# Mutating a minibinder against a Fusobacterium DUF2262 protein

The target was a DUF2262 domain-containing protein from Fusobacterium.

Target sequence: MKLKEIKSILKNSKYFSKVEIEDEVQINGTITLWNRNDVEIFIELDDKDDHINFSEATLKLIEEKLNWIDKNKKLICKTFIEDEGMFYGLNDEIEEQLSKKEKAKIDDLEFSAPLTKEEFSNSLYIAYINFYIEEEGVSCNFDLDCEPDYLFGHLANIELDEDNEILMGGING

Starting binder: MFLFEMLRKFRRNGDKFVTTKGDDGERYFLVIDDENVYIYDENGKFVEKLDKEEFLKENKDVYRKYRRVIFRRQ

Backbone model:
């Protein structure tokens, strides 16, 4: 399928509000996930033998992943809390400081109590989502950012396998 | 606990922090400056220092993560 056809297919998708093709092998766009309309999407194409392996079936797989992610924020955030230690590490520091004074301060953030899981989860949003189109199939991962900045300038990477099992891709920044 | 401490440390230095899984299946922390990659194991012990351009060329998954953290939209 040629790049012009791919752009046309993506423009008709309910998820994409903007589509740009860069470097013949990369598609950049903006989508809506978790009630935010500024989520960046990056699709890296496999440019083997001047034949781009992208079809309407590929788009359908991408859209199914996006729909699943959009519907499963609670599970994704719960798994991140349980499988990466950021929430617990942050709260341990908050509790340590509060044992000595009325307010904890970590970088620019002040705390009068440890965070609840709800507060921590509500800070998380999807900044970037990445799809890699390869001969074997489509792989998906996305980066969580936060406001307030409980990840201290870092992004939490989440990987999904073909069955939507949630895997921790690590903290990067 | 250690991850939290590492993240705070490297935010202040301006270096980029990338987490990856080695061929042995273990987690490693990579601190990347303009010229080098510094590799730490999951206990924070320094493992080795490698040339950045050579390392990123040979480690596509790290390159993909690094590219995103360099060009993060504000």
């Amino acid at each position: 399928m040629k790049l012009k056809e791919i752009k046309s297919i993506l423009k008709n998708s309910k998820y994409f509000s903007k589509v740009e093709i860069e470097d013949e092998v990369q598609i950049n766009g903006t989508i809506t996930l978790w009630n935010r309309n500024d989520v960046e999407i990056f699709i890296e194409l496999d440019d083997k033998d001047d034949h781009i392996n992208f079809s309407e079936a590929t788009l359908k797989l991408i859209e199914e992943k996006l729909n699943w992610i959009d519907k499963n924020k609670k599970l994704i955030c719960k798994t991140f809390i349980e499988d990466e230690g950021m929430f617990y590490g942050l709260n341990d520091e908050i509790e340590e400081q509060l044992s000595k004074k009325e307010k904890a301060k970590i970088d620019d953030l002040e705390f009068s109590a440890p965070l609840t899981k709800e507060e921590f989860s509500n800070s998380l949003y999807i900044a970037y989502i990445n799809f890699y189109i390869e001969e074997e199939g489509v792989s998906c991962n996305f980066d969580l950012d936060c406001e307030p900045d409980y990840l201290f300038g870092h992004l939490a990477n989440i990987e999904l396998d073909e069955d939507n099992e949630i895997l921790m891709g690590g903290i990067n920044g | 606990m250690f991850l939290f401490e590492m993240l705070r440390k490297f935010r202040r230095n301006g270096d980029k922090f990338v987490t990856t899984k080695g061929d042995d299946g273990e987690r490693y922390f990579l601190v990347i400056d303009d010229e080098n990659v510094y590799i730490y194991d999951e206990n924070g012990k320094f493992v080795e220092k490698l040339d950045k351009e050579e390392f990123l060329k040979e480690n596509k998954d790290v390159y993909r993560k690094y590219r995103r953290v360099i060009f993060r939209r504000q």

All structures and outcomes here were computed predictions, and none came from an assay.

## The first strand and first helix

With Phe17Thr, in its first strand, the binder was predicted to bind the target more avidly. Phe17 had rested against target His154. Threonine gave that up, kept the backbone pairing with target Gly173 and added another hydrogen bond to that residue's backbone. A small polar side chain may have suited this strand edge better, although the extra bond did not persist. This design became the parent.

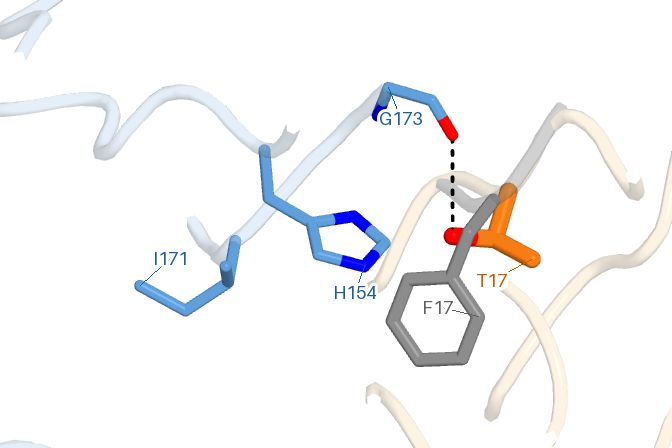
Phe17Thr near target His154, Ile171 and Gly173, with the old side chain gray, the new one orange and target residues blue. Here and below, any dashes link polar atoms that lie close in one sampled model; some don't hold up in repeat predictions, and the text doesn't count them.

With Phe4Val, Thr19Glu, Arg67Lys and Arg72His in place, the binder outperformed the parent in the prediction. In the first helix, Val4 kept the hydrophobic contacts with target Met86, Leu90 and Phe152 but no longer reached Glu93. On the strand, Glu19 preserved the hydrogen bonds to target Ile171 and Asn172, despite lying near the like-charged Glu84. In the third helix, Lys67 and His72 lost salt bridges to target Glu44 and Asp145, respectively. These contacts did not readily explain the gain. All four mutations were carried forward.

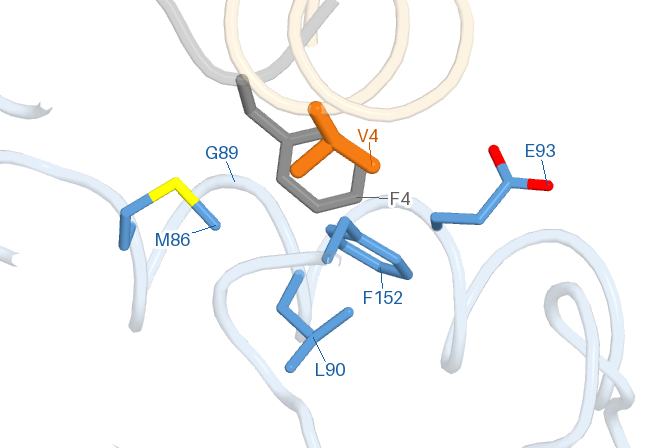
Phe4Val beside target Met86, Gly89, Leu90, Glu93 and Phe152.

For Val4Ala with Lys65Gln, the call was that predicted binding went sharply down. Alanine touched only target Met86, losing Gly89, Leu90 and Phe152. In the third helix, Gln65 traded a hydrogen bond to the backbone of target Gly169 for one to Asn157. Alanine was plausibly too small for the hydrophobic patch, but neither mutation was tested alone. The parent stayed.

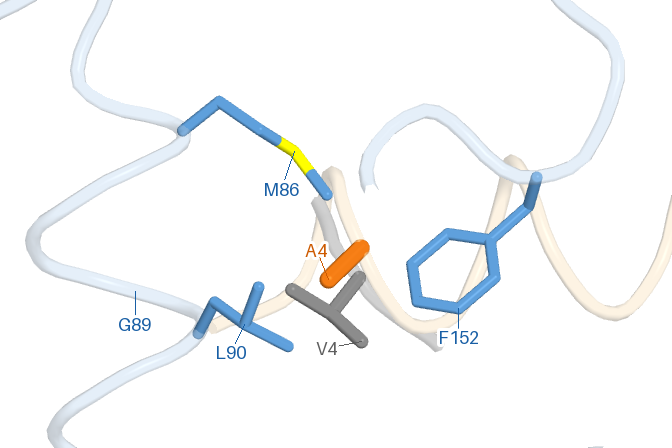
Val4Ala beside target Met86, Gly89, Leu90 and Phe152.

## The target's sheet and acidic loops

Met1Asn with Phe71His was predicted to stabilize the complex. The binder's N-terminal residue lay against target Gly89 both before and after. In the third helix, His71 kept the contact with target Phe42 and also packed against and hydrogen-bonded to Glu40. Histidine offers both a flat ring and a hydrogen bond donor, which may have suited that aromatic and acidic pair. Both mutations entered the parent, with the credit shared.

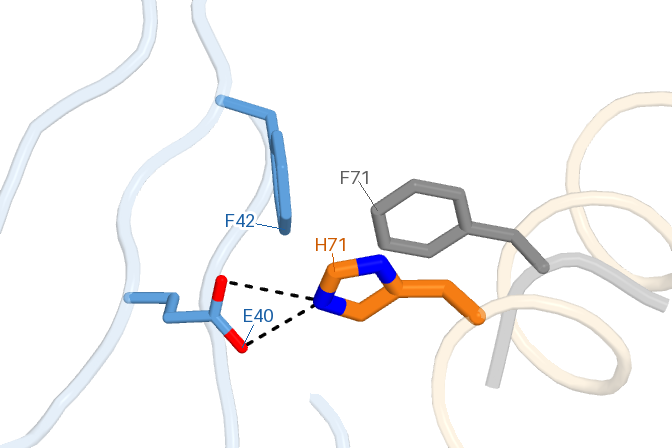
Phe71His next to target Glu40 and Phe42.

The design carrying Arg11Gln and Lys67Arg was computed to be about on par with the parent. Arg11, in the first helix, had formed salt bridges with target Asp107, Asp108 and Asp149. Glutamine instead hydrogen-bonded to target Asp149 and the Phe152 backbone, perhaps compensating for the lost charge. Either basic residue at binder position 67 paired with target Glu44. Neither mutation was kept.

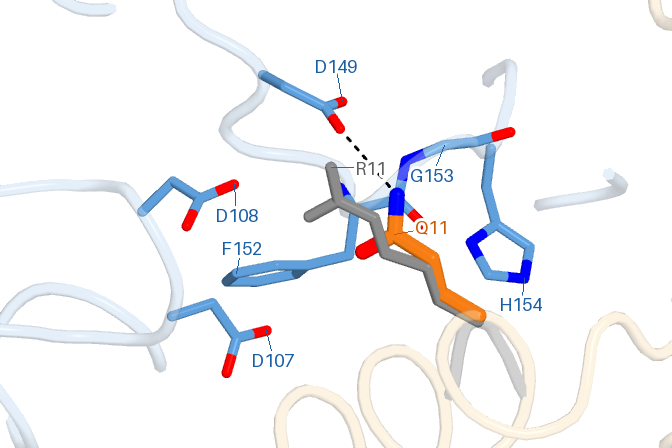
Arg11Gln among target Asp107, Asp108, Asp149 and Phe152.

With Arg27His and Arg68Trp, the binder was expected to bind far less avidly. Position 27, in the binder's second strand, lost its salt bridge to target Glu84. In the third helix, Trp68 still covered target Phe42, Tyr128 and Asn130, but the Glu44 salt bridge and a hydrogen bond to Tyr128 disappeared. Removing two positive charges from an acidic interface probably hurt, and the parent was retained.

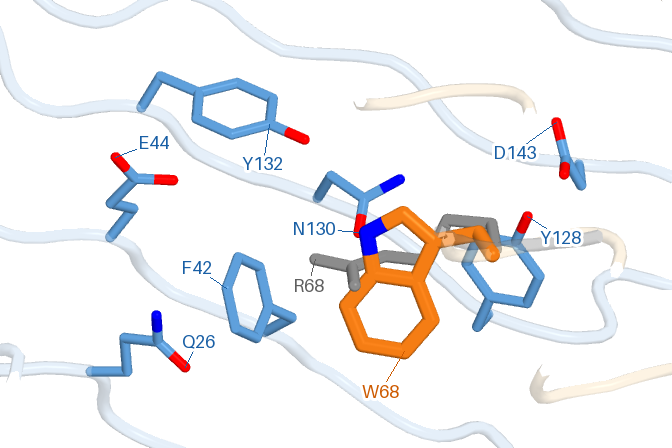
Arg68Trp against target Phe42, Glu44, Tyr128 and Asn130.

With Arg64Ala and Lys67Tyr in the third helix, the modelled binder underperformed the parent by a wide margin. Arg64 had lain on target Tyr132 and paired with Glu134, while Lys67 had paired with target Glu44. Neither replacement held a lasting contact, and binder Arg68 also lost its salt bridge. These sheet glutamates seemed to want basic partners. Both mutations were dropped.

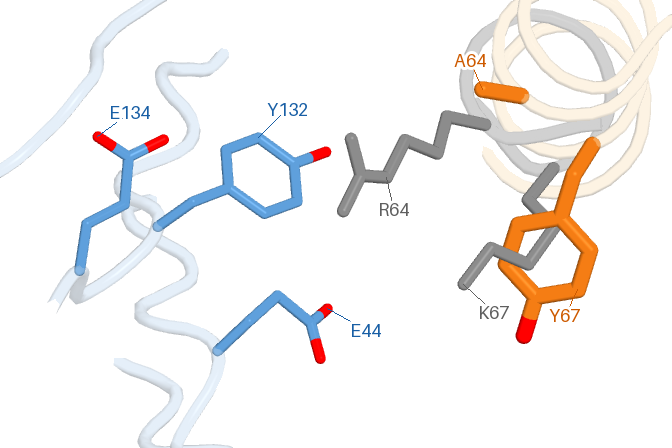
Arg64Ala and Lys67Tyr opposite target Glu44, Tyr132 and Glu134.

The call for Leu7Phe, Arg8Gln, Phe10Asn and Arg68Trp was a steep fall in predicted binding. In the first helix, Phe7 kept leucine's partners, and Asn10, like phenylalanine, only grazed target His154. Gln8 replaced a salt bridge to target Asp107 with a hydrogen bond. Trp68 again could not pair with target Glu44, and binder Lys67 lost that link too. This made tryptophan a repeat suspect, though it was never isolated. The parent stood.

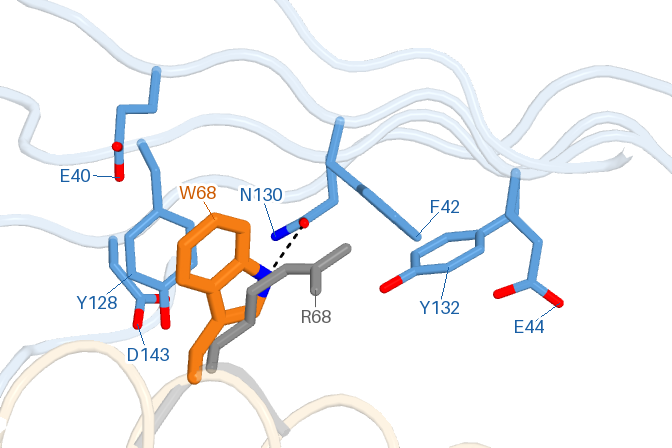
Arg68Trp with target Glu40, Phe42, Glu44, Tyr128 and Asn130.

Leu3Val with Arg64Lys left the predicted stability of the complex essentially unchanged. The shorter Val3, in the first helix, only brushed target Met86. Lys64 stayed on target Tyr132 without bridging to Glu134, suggesting that this particular salt bridge was dispensable when a long, basic side chain remained. The mutations were not adopted.

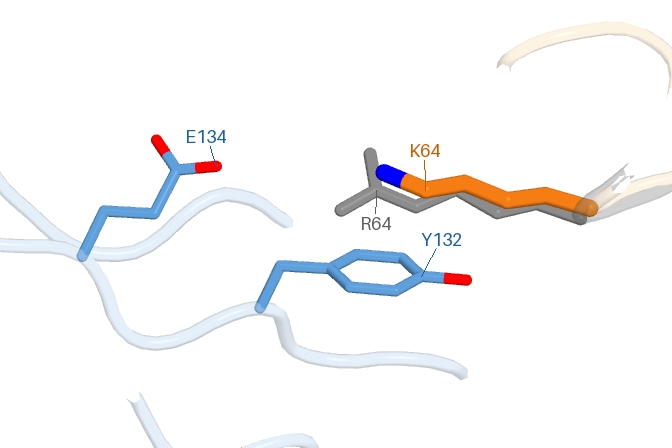
Arg64Lys beside target Tyr132 and Glu134.

The design with Thr17Phe and His72Arg, both reversions, was predicted to be much looser than the parent. Phe17 returned to target His154. Arg72 left target Leu155 for Tyr128, Asn130 and a salt bridge with Asp143, while binder Arg68 lost target Phe42 and Glu44. The two arginines may have competed for space, though Phe17 had already compared poorly with threonine. Neither reversion was kept.

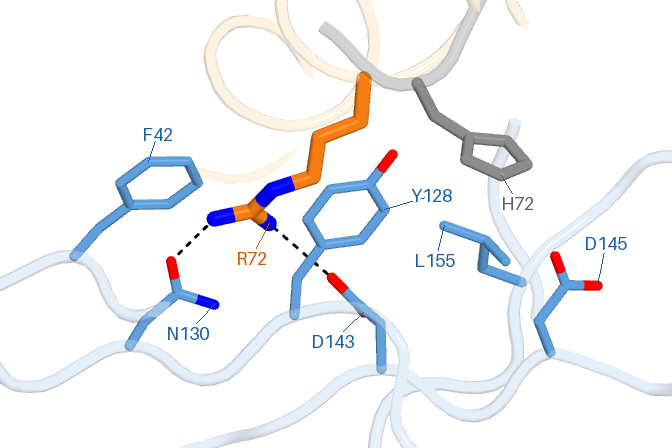
His72Arg among target Tyr128, Asn130, Asp143 and Leu155.

## The hydrophobic patch and its rim

With Leu7Met, the binder was expected to bind much as before. Methionine, also nonpolar and similar in size, sat against the same target residues: Met86, Phe152, His154 and Ile171. Leucine remained in the parent.

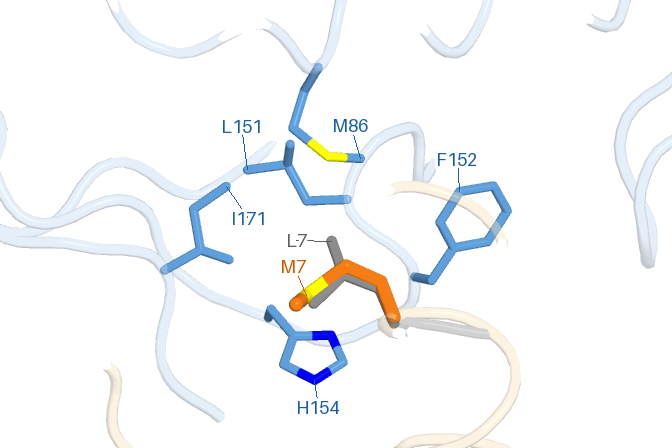
Leu7Met against target Met86, Phe152, His154 and Ile171.

With Leu3Tyr, Arg11Met, Glu19Asp and His72Phe in place, the binder fell far short of the parent in the prediction. Tyr3 gained a hydrogen bond to target Glu84, Asp19 kept the strand's hydrogen bonds, and Phe72 added packing on target Ala127 and Tyr128. Met11, however, held only target Phe152 and lost the aspartates. Unlike glutamine, it offered them no hydrogen bond donor, one possible cause among four mutations. The design was discarded.

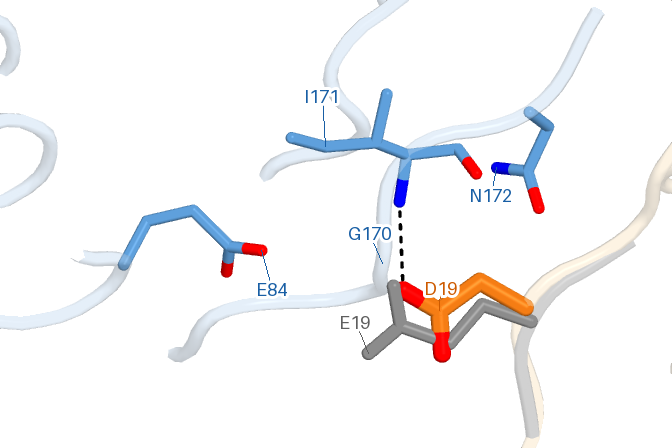
Glu19Asp near target Glu84, Gly170, Ile171 and Asn172.

For Val4Ser with Arg11Leu, predicted binding was far down. Ser4 came away from the hydrophobic patch, and Leu11 touched target Phe152 but none of the aspartates. Binder Arg8 also lost target Ile106 and Asp107. The helix apparently had its chemistry reversed, polar at the greasy patch and greasy at the acidic loops. The parent was kept.

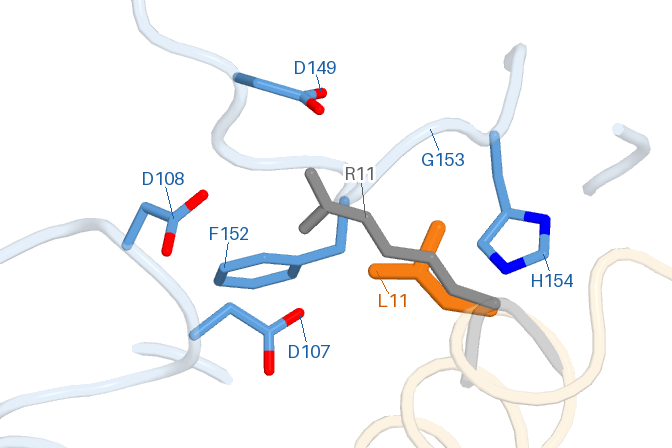
Arg11Leu among target Asp107, Asp108, Asp149 and Phe152.

Val4Phe, Lys16Arg, Arg64Tyr and His72Arg together were predicted to destabilize the complex greatly. Phe4 reached further, to target Leu90, Glu93 and Ile106, and Arg16, on the first strand, leaned on target Gly173. Arg72 paired with target Asp145. Against those gains, Tyr64 lost the salt bridge to target Glu134, and binder Arg27 lost its bridge to target Glu84. The contacts did not clearly account for so large a drop. None of the mutations was kept.

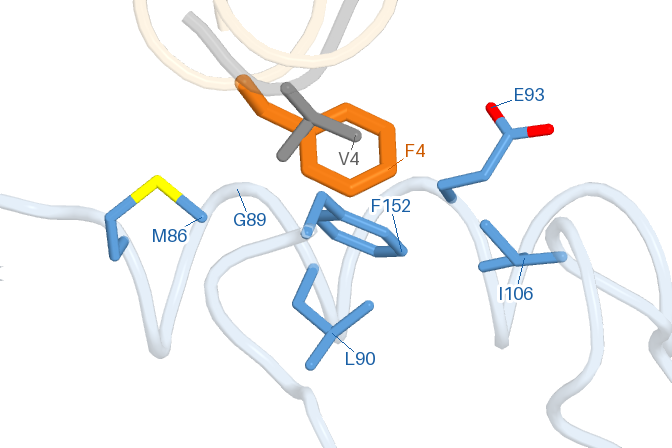
Val4Phe beside target Met86, Leu90, Glu93, Ile106 and Phe152.

The Leu3Asn design was computed to be roughly level with the parent. Asparagine gave up the contact with target Met86 and found no stable replacement, so that packing probably contributed little. Leu3 stayed.

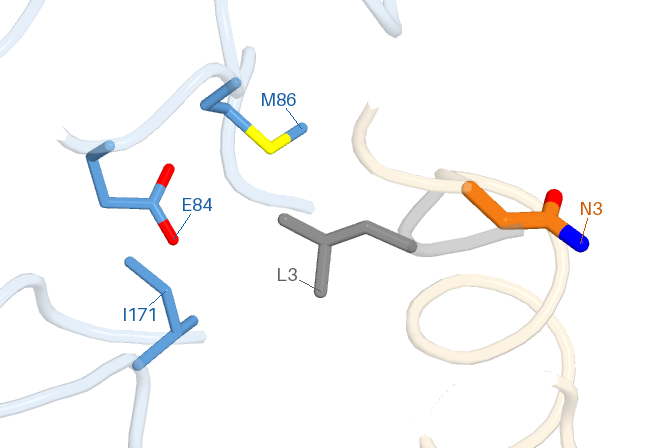
Leu3Asn near target Glu84, Met86 and Ile171.

## The whole interface

The best design carried Met1Asn, Phe4Val, Phe17Thr, Thr19Glu, Arg67Lys, Phe71His and Arg72His. It was predicted to bind far better than the start, with a confidently modelled interface.

Final binder: NFLVEMLRKFRRNGDKTVETKGDDGERYFLVIDDENVYIYDENGKFVEKLDKEEFLKENKDVYRKYKRVIHHRQ

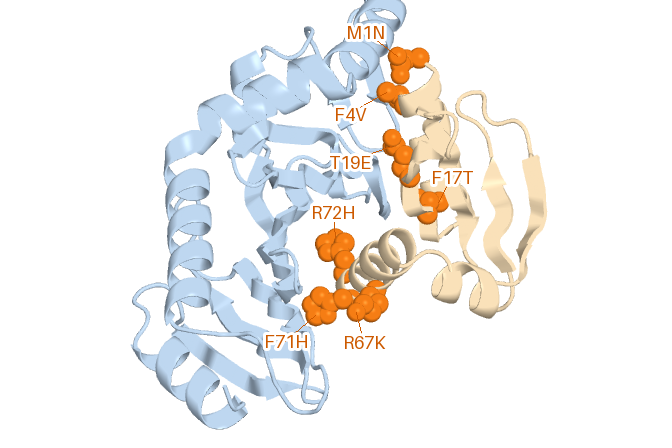
The final complex, with the target pale blue, the binder pale orange and side chains that differ from the start as orange spheres.

In the binder's first helix, the predictions favored medium-sized hydrophobic residues facing target Met86 and Phe152: valine at 4, and leucine or methionine at 7. Toward the target's acidic loops they favored Arg8 and either arginine or glutamine at 11, while position 3 was tolerant. On the binder's strands, they favored Thr17, backbone hydrogen bonding to the target's C-terminal strand, and Arg27 opposite target Glu84. In the third helix, they favored basic residues at 64 and 67, arginine at 68, and histidines at 71 and 72.

They disfavored designs with alanine or serine at binder position 4, nonpolar residues at 11, uncharged replacements at 64, 67 or 68, or a return to Arg72, although these warnings all came from combined mutations.